Designing a minibinder against archaemetzincin

The surface this binder covers on archaemetzincin, from Pyrolobus fumarii, is made of loops and short stretches of helix. It combines aromatic and methionine side chains with several positive charges. The binder is an 86-residue helical protein that meets it mainly with helices 2 and 4.

Target sequence: MLIIKLSNIDDYLIDTVANSVKDAFMNVNVLVSPDVMLPPMSFFDWKRMQYRSEYIVKWLASIRERLGADYILGIGDIDAYANGLNFVFGEAYPEGRAAAVYLRRLHPSFYGEPDNHELFVSRAVKEVIHELGHTFGLPHCSNRLCVMSFSNSVYEVDSKTEKFCPRCAERLRLNGLYVSPRYVLSTS

Starting binder: MSEEEARELLRRAKEFVDEAVEAYEEEGDPERAKRMLHAAKDYYVEARDKFRNAGGARLFRRVREEDDLVDLAERVTEAVAEIERN

Modelled complex:
Amino acid sequence: MLIIKLSNIDDYLIDTVANSVKDAFMNVNVLVSPDVMLPPMSFFDWKRMQYRSEYIVKWLASIRERLGADYILGIGDIDAYANGLNFVFGEAYPEGRAAAVYLRRLHPSFYGEPDNHELFVSRAVKEVIHELGHTFGLPHCSNRLCVMSFSNSVYEVDSKTEKFCPRCAERLRLNGLYVSPRYVLSTS
Amino acid sequence: MSEEEARELLRRAKEFVDEAVEAYEEEGDPERAKRMLHAAKDYYVEARDKFRNAGGARLFRRVREEDDLVDLAERVTEAVAEIERN
């Protein structure tokens, strides 16, 4: 799997994301590209001040194909929307084996709150694992603690974990993706 | 503060859009035009964020100049994208 930076990103964040993906998916090799690849300006909606997420994930899929990577993840401190939504934290394009995560709305400061780097990184990791779960074939999950639960706001991201419920972990295993036991919710 | 900062950032954004137009129309340099559009976007986004955080939407009523900037940026962005498709 190749990780591409869509903007300048703090080294601690990108390293933590990459390590979290390696730790969560035991049979996935992760490579972070050293280069920043800015999305084309034609994907930017000047009136909304947002990127069109569909264009980004399709563009990432074309890069993945050109480079011969099995999967691609784009991550950037940018804001994006999808059709019918005012914003998204990320998007998956499973047919193209591509996903994107948009960090802009994960910052506490976006909401007028004090900076909190640990919270920001936690949000980013959860969103990355969520979009990769979609890319690996998972739908949304009804278990509110599962990383695959749908989040309407950043505070719903905060209320869930970075871990898969046992059913989602088993679905990943059946698709050939081996989740570390540390990233599976305990049964009660 | 921030209203004066936001207005200065908007002026910088406009300067970069004007430079993108020059790069595209006069110099025939679409790569420089793209770099100028990226810079314009960065300044414009920061200006709007500072304005929003200051709660100054009512105080910042230069709608015509902002609309002109957005319209020009859109036209240059599409023109450069068309060159790349051909």

At the start, binder H38, K41, Y44, V45 and R48 on helix 2 lie along a patch formed by target L38, M41, F44, W46 and M49, while binder D49 pairs with target R104. On helix 4, binder V70, A73, E74 and T77 gather around target W46.

All structures and binding effects here are computed, and none is measured. Each round makes substitutions in the template, the best design so far, and is compared with it.

Round 1. Problem: Is N53Q, on helix 2, a good idea or a bad idea for binding? Solution: A good idea, as predicted affinity rises sharply. Binder N53 has no steady contact with the target, whereas Q53 hydrogen-bonds to the backbone of target S109. Glutamine carries the same amide on a chain one carbon longer, which probably supplies the missing reach. Binder F60 also comes to rest against target M49. N53Q joins the template.

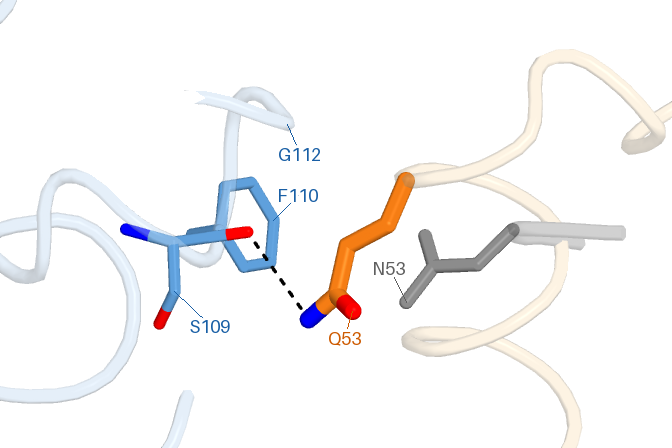
N53Q near target S109, F110 and G112, with the old side chain in gray, the new one in orange and target residues in blue. These views use one predicted model apiece and draw its polar contacts as dashes; the description keeps to bonds found in a majority of the models.

Round 2. Problem: In what direction, if any, would R52F on helix 2 move binding? Solution: Downward, in the prediction. Binder R52 lies against target F110, although it also sits near the like charge of target R105. Phenylalanine removes that repulsion and could in principle stack on the target ring, yet F52 only grazes F110. The long, flexible arginine seems to reach this ring better than a rigid aromatic does. The template keeps R52.

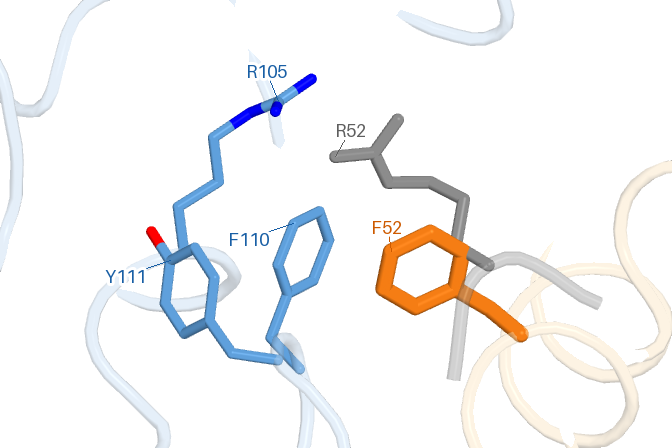
R52F with target R105, F110 and Y111.

Round 3. Problem: Does Y44R, on helix 2, favour or disfavour binding? Solution: It strongly disfavours predicted binding. Binder Y44 packs against target W46 and M49 and hydrogen-bonds to the W46 backbone. With arginine, the binder has no reliable placement on the target, so there are no new contacts to read. Tyrosine offers both a broad nonpolar face and a polar tip, and a charged chain is probably a poor replacement in this greasy patch. Y44 stays.

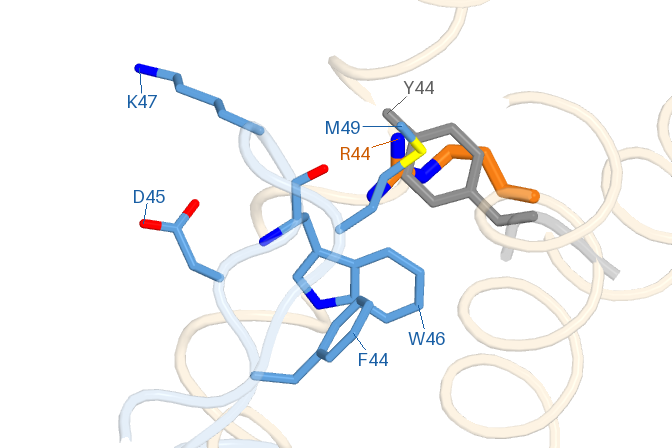
Y44R laid onto the template's pose, with target F44, W46, K47 and M49.

Round 4. Problem: Could A40R, on helix 2, weaken the interaction? Solution: Yes, it is expected to weaken it greatly. Binder A40 only brushes target W46, and the arginine variant has no dependable docked position. A slight contact need not mean spare room: a long, charged side chain here may crowd the tryptophan or the binder's own helices. A40 is retained.

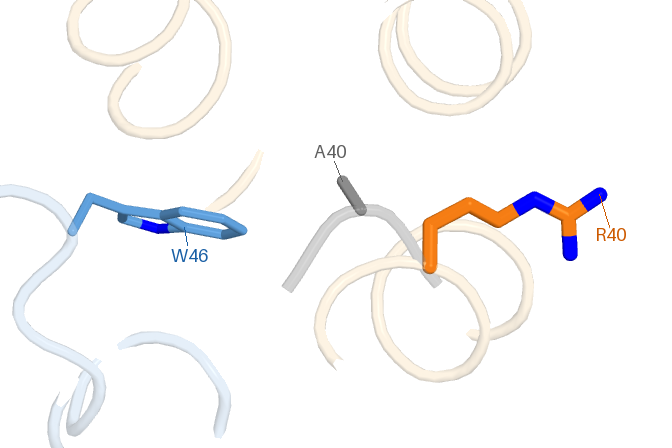
A40R beside target W46.

Round 5. Problem: If H38V were adopted on helix 2, would it be worth keeping? Solution: No, modelled binding declines steeply. Binder H38 rests on target L38 and M41, and with valine the complex cannot be modelled with confidence. Valine is nonpolar, like those partners, but it is short, and its branching next to the backbone suits a helix poorly. Either property could be responsible. The template is unchanged.

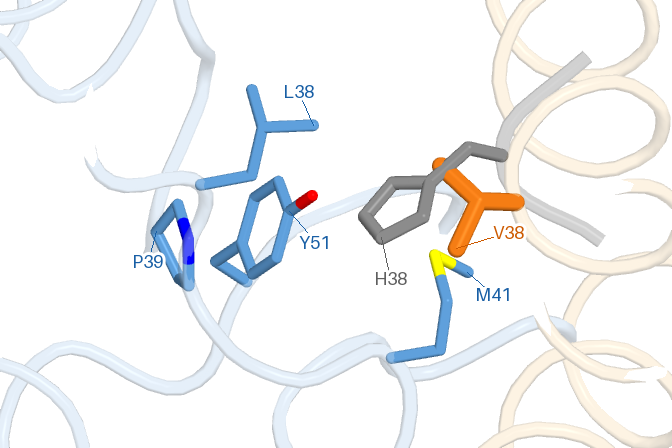
H38V superimposed on the template's pose, with target L38, P39, M41 and Y51.

Round 6. Problem: What impact does R48S, on helix 2, have on binding strength? Solution: Predicted binding strength decreases greatly. Binder R48 packs on target M49, hydrogen-bonds to its backbone and forms a salt bridge with target D79, at the price of lying near target R105. The serine variant finds no convincing pose. Serine is presumably too small to cover the methionine or replace any of the other contacts, and the substitution is dropped.

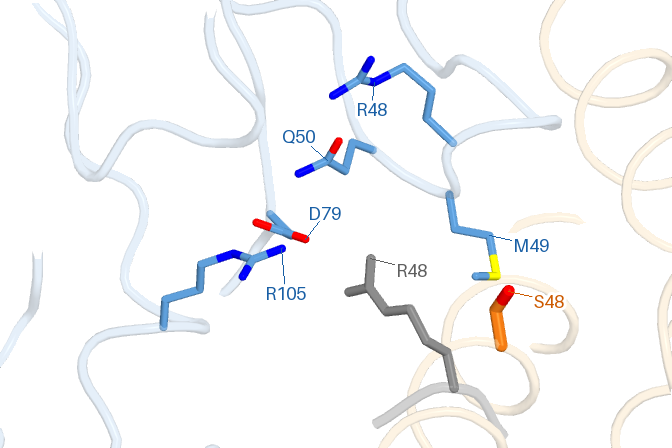
R48S laid onto the template's pose, with target M49, D79 and R105.

Round 7. Problem: Is K41R, on helix 2, a good idea or a bad one? Solution: A bad one, since computed binding drops a long way. Binder K41 lies against target M41, F44 and W46, and with arginine the docking becomes uncertain. The charge is conserved, so shape is the likelier issue. Lysine's slim hydrocarbon chain may fit among these three residues where arginine's wide, flat tip does not. K41 stays.

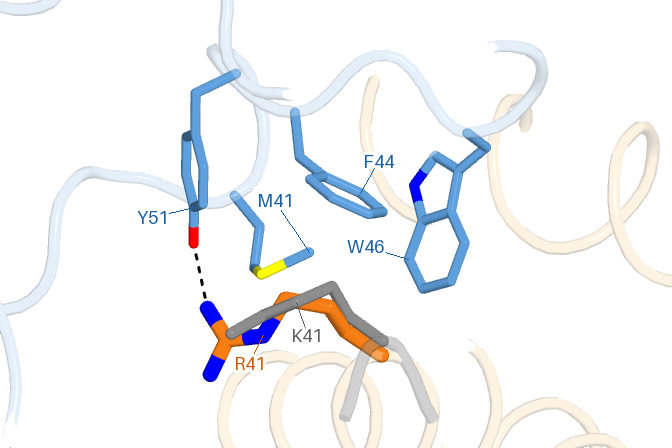
K41R among target M41, F44, W46 and Y51.

Round 8. Problem: Which way, if at all, would L37F/L69I, on helices 2 and 4, move binding? Solution: Far downward, by prediction. Binder L37 packs on target M41, while binder L69 has no steady target contact. The double variant yields no trustworthy complex. Both substitutions remain hydrophobic but change shape, so phenylalanine might crowd the methionine, or isoleucine might disturb the packing of the binder's helices. The two effects cannot be separated, and neither substitution is kept.

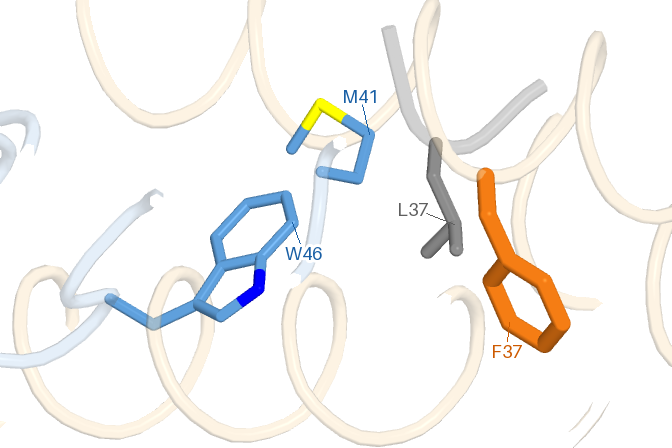
L37F superimposed on the template's pose, with target M41 and W46.

Round 9. Problem: Would L37Q/V70I, again on helices 2 and 4, favour or disfavour binding? Solution: The pair heavily disfavours modelled binding. In the template, binder L37 touches target M41, and binder V70 sits against target W46 and K47. The variant settles into no reliable pose. Glutamine puts a polar group into a nonpolar contact, and isoleucine adds a carbon where space may be tight. Either could be at fault, and both are discarded.

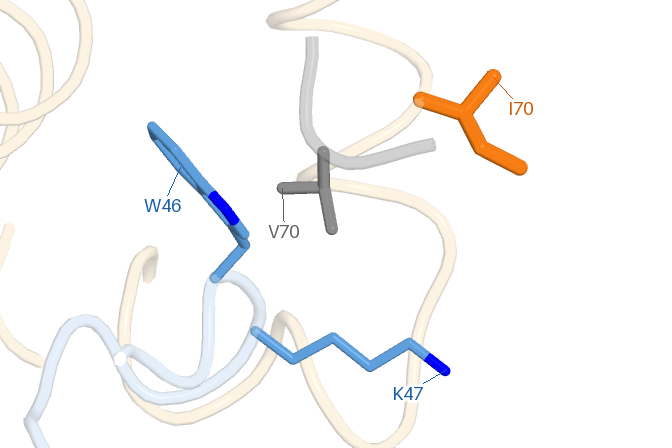
V70I laid onto the template's pose, with target W46 and K47.

Round 10. Problem: Might L69E, on helix 4, weaken the interaction? Solution: Yes, the prediction is a much weaker interaction. Binder L69 makes no steady contact with the target, yet with glutamate the binder can no longer be placed with confidence. Interface contacts do not explain this. The leucine may help hold the helices together, a job that a charged side chain would do badly. L69 remains.

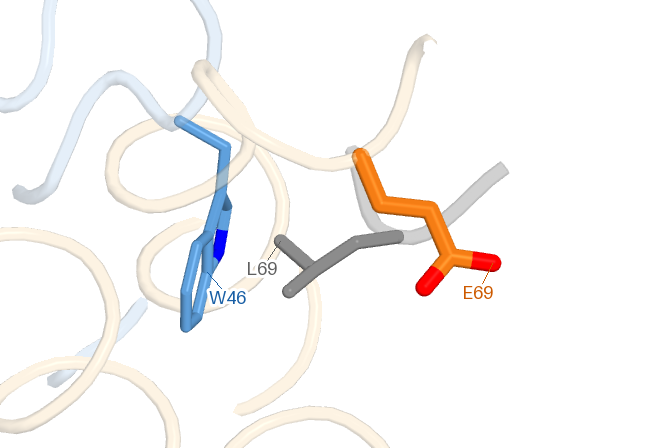
L69E superimposed on the template's pose, with target W46.

Round 11. Problem: If K34E/R48W were adopted, both on helix 2, would the pair be worth keeping? Solution: Yes, predicted binding improves greatly. Binder K34 hardly reaches target M41, whereas E34 packs against it and hydrogen-bonds to its backbone, plausibly by accepting a bond from the backbone NH. Binder W48 still covers target M49. It gives up the arginine's backbone hydrogen bond and salt bridge to target D79, but also escapes the like charge of target R105. Binder Y44 gains a contact with target F44 as well.

Taken with round 6, this suggests that position 48 needs bulk against the methionine more than it needs the salt bridge. Neither substitution is tested alone, so the credit belongs to the pair, and both join N53Q in the template.

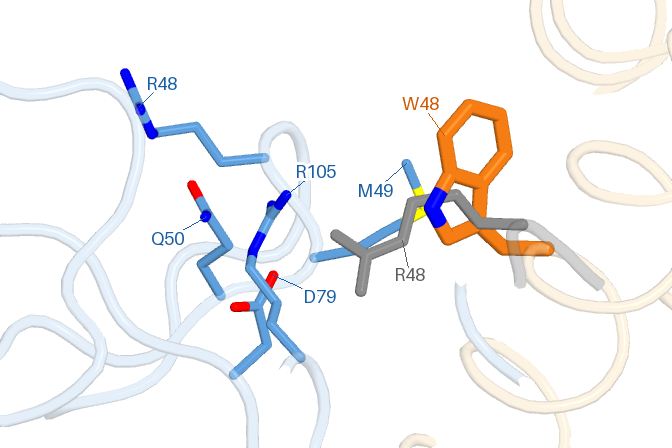
R48W with target M49, D79 and R105.

Round 12. Problem: How does K41A/W48R, on helix 2, affect binding strength? Solution: Computed binding strength decreases. Binder A41 keeps contact with target F44 and W46 but loses the lysine's contact with target M41. Binder R48 recovers its backbone bond to target M49 and its salt bridge to target D79, along with the repulsion from target R105.

Elsewhere, binder H38 gains a bond to the backbone of target P39, binder D49 touches target F110, and binder E74 pairs with target K47. However, binder Y44 loses target F44 and its bond to the target W46 backbone, and binder T77 leaves target S42. The new polar contacts apparently fail to repay the lost packing, though the cost cannot be assigned to one substitution. The template stands.

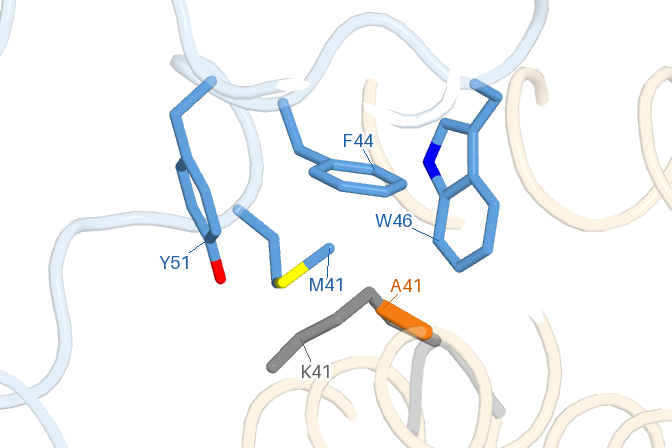
K41A among target M41, F44, W46 and Y51.

Round 13. Problem: Is W48R/R52F, on helix 2, a good or a bad idea? Solution: A bad idea, with a drop in predicted binding. In this template, binder R52 both packs on target F110 and hydrogen-bonds to its backbone, while F52 holds no steady contact. Binder R48 still touches target M49, as the tryptophan does, but sits near the positive target R104 and gains no salt bridge. Binder V45 shifts from target F44 to M49, binder Y44 also loses F44, and binder Q53 loses its bond to target S109. Binder E74 ends up near the like charge of target D45. Both substitutions may contribute, and neither is carried forward.

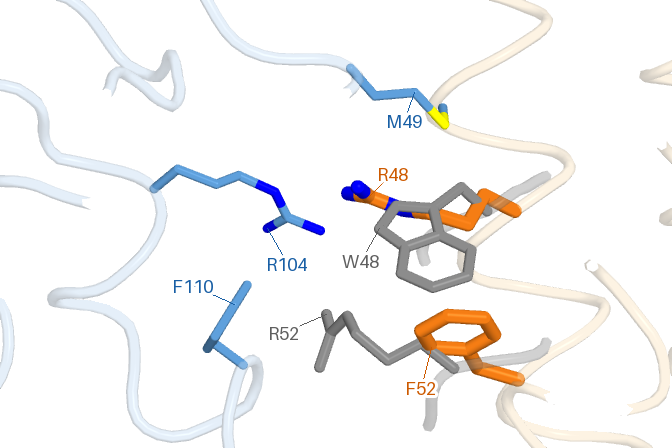
W48R/R52F with target M49, R104 and F110.

Round 14. Problem: In which direction, if either, would R52F alone move binding now that E34 and W48 are present? Solution: Downward, according to the prediction. The packing and backbone bond that binder R52 makes with target F110 shrink to a glancing touch, and a phenylalanine side chain cannot donate that bond. Binder Q53 also lets go of target S109, and binder V45 of target F44. Since R52F alone is unfavourable in two templates, arginine probably helps to seat this end of helix 2. R52 stays.

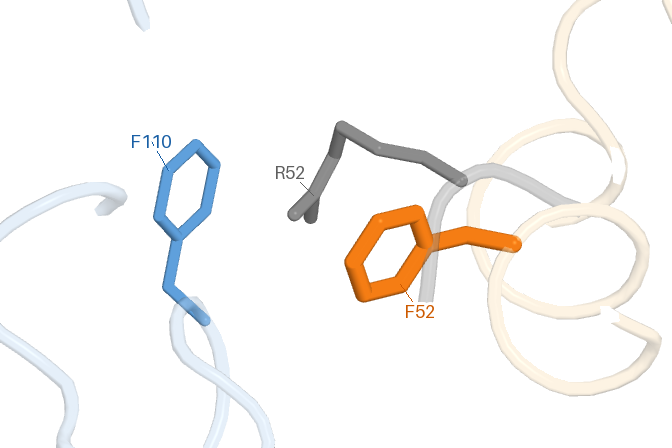
R52F beside target F110.

Round 15. Problem: Does K41A/R52F, on helix 2, work for or against binding? Solution: It works strongly against predicted binding. Binder A41 retains target F44 and W46 but not M41, and F52 has no lasting contact in place of the arginine's hold on target F110. Binder Y44, Q53 and T77 lose target F44, S109 and S42, respectively. New contacts from binder H38 to the target P39 backbone and from binder V45 to target R104 do not appear to compensate. The drop is larger than with R52F alone, suggesting that shortening the lysine carries its own cost. The pair is set aside.

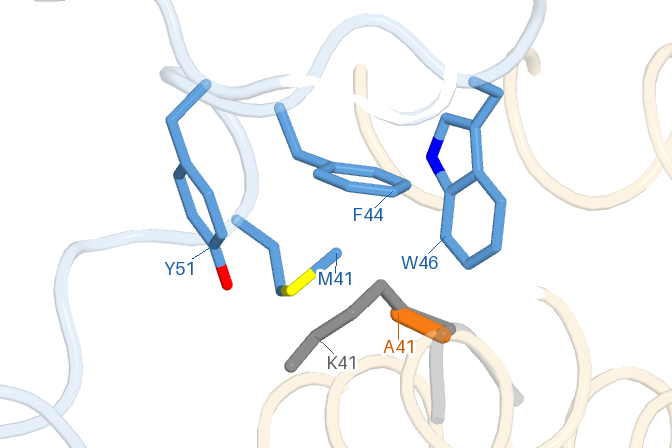
K41A with target M41, F44, W46 and Y51.

Round 16. Problem: Could K41F, on helix 2, weaken the interaction? Solution: Yes, it is expected to weaken it severely. Binder K41 is surrounded by target M41, F44 and W46, which might seem natural partners for a ring, but the phenylalanine variant has no credible pose. Alanine appears too short here, and arginine and phenylalanine too broad, so the site probably prefers a long, narrow chain. The template keeps its lysine.

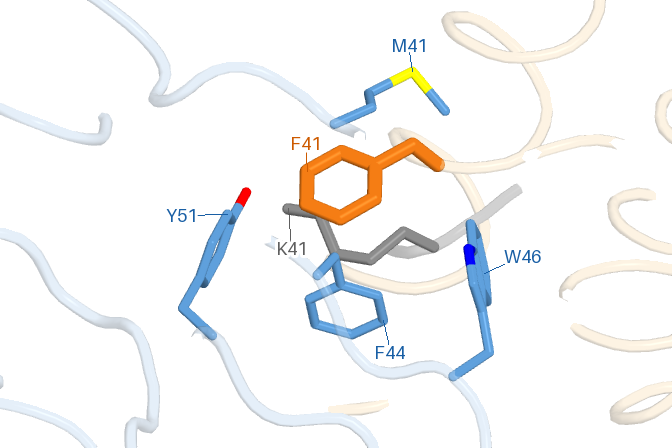
K41F among target M41, F44, W46 and Y51.

Round 17. Problem: Would H38R/R52F, on helix 2, be worth adopting? Solution: No, modelled binding declines markedly. Binder R38 preserves the histidine's packing on target L38 and M41 and adds a hydrogen bond to the target P39 backbone. Binder F52, however, loses the arginine's contacts with target F110. Binder L37 also comes away from target M41, and binder Y44 and V45 from target F44. The result is worse than for R52F alone, so R38 may gain its bond at the expense of neighbouring packing, though it is never tested by itself. Neither substitution is kept.

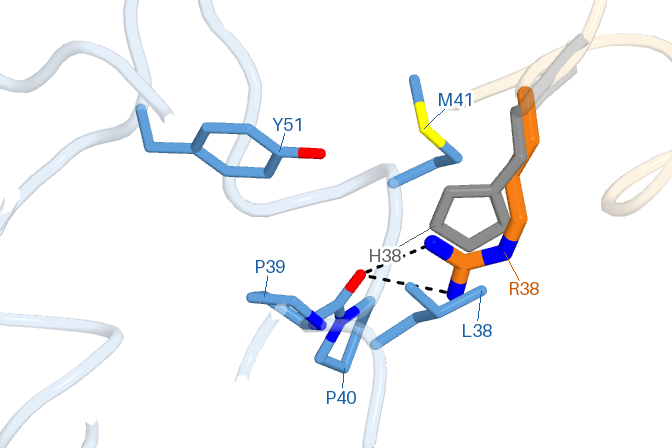
H38R with target L38, P39, P40, M41 and Y51.

The best design overall is the one from round 11, carrying K34E/R48W/N53Q. It is predicted to bind far better than the starting design, and its interface is modelled with confidence.

Final binder: MSEEEARELLRRAKEFVDEAVEAYEEEGDPERAERMLHAAKDYYVEAWDKFRQAGGARLFRRVREEDDLVDLAERVTEAVAEIERN

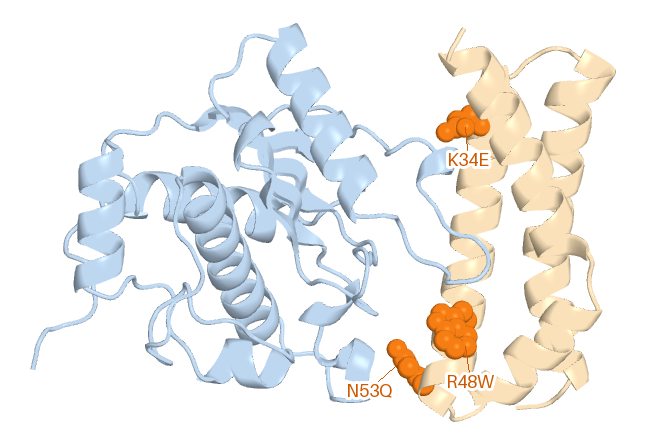
The whole final complex, with the target in pale blue, the binder in pale orange and the side chains that differ from the start as orange spheres.

What does this target want from a binder? The predictions favour close packing over target M41, F44, W46 and M49. On binder helix 2, that means leucine at 37, histidine at 38, a slim lysine at 41, tyrosine at 44 and a large side chain at 48, where tryptophan does best in company with E34. Binder V70, A73, E74 and T77 enclose target W46 from helix 4, although these positions are largely untested.

Around this core, the predictions favour polar side chains that reach the target backbone: binder E34 to target M41, R52 to F110 and Q53 to S109. The final model also has binder R64 bonded to the backbone of target K47, and binder D49 paired with target R104.

They disfavour shortening binder positions 38, 41 or 48, widening 41, replacing the tyrosine at 44 with arginine, and putting phenylalanine at 52. They also argue against arginine at 40 and glutamate at 69, even though the original residues there make little or no contact with the target.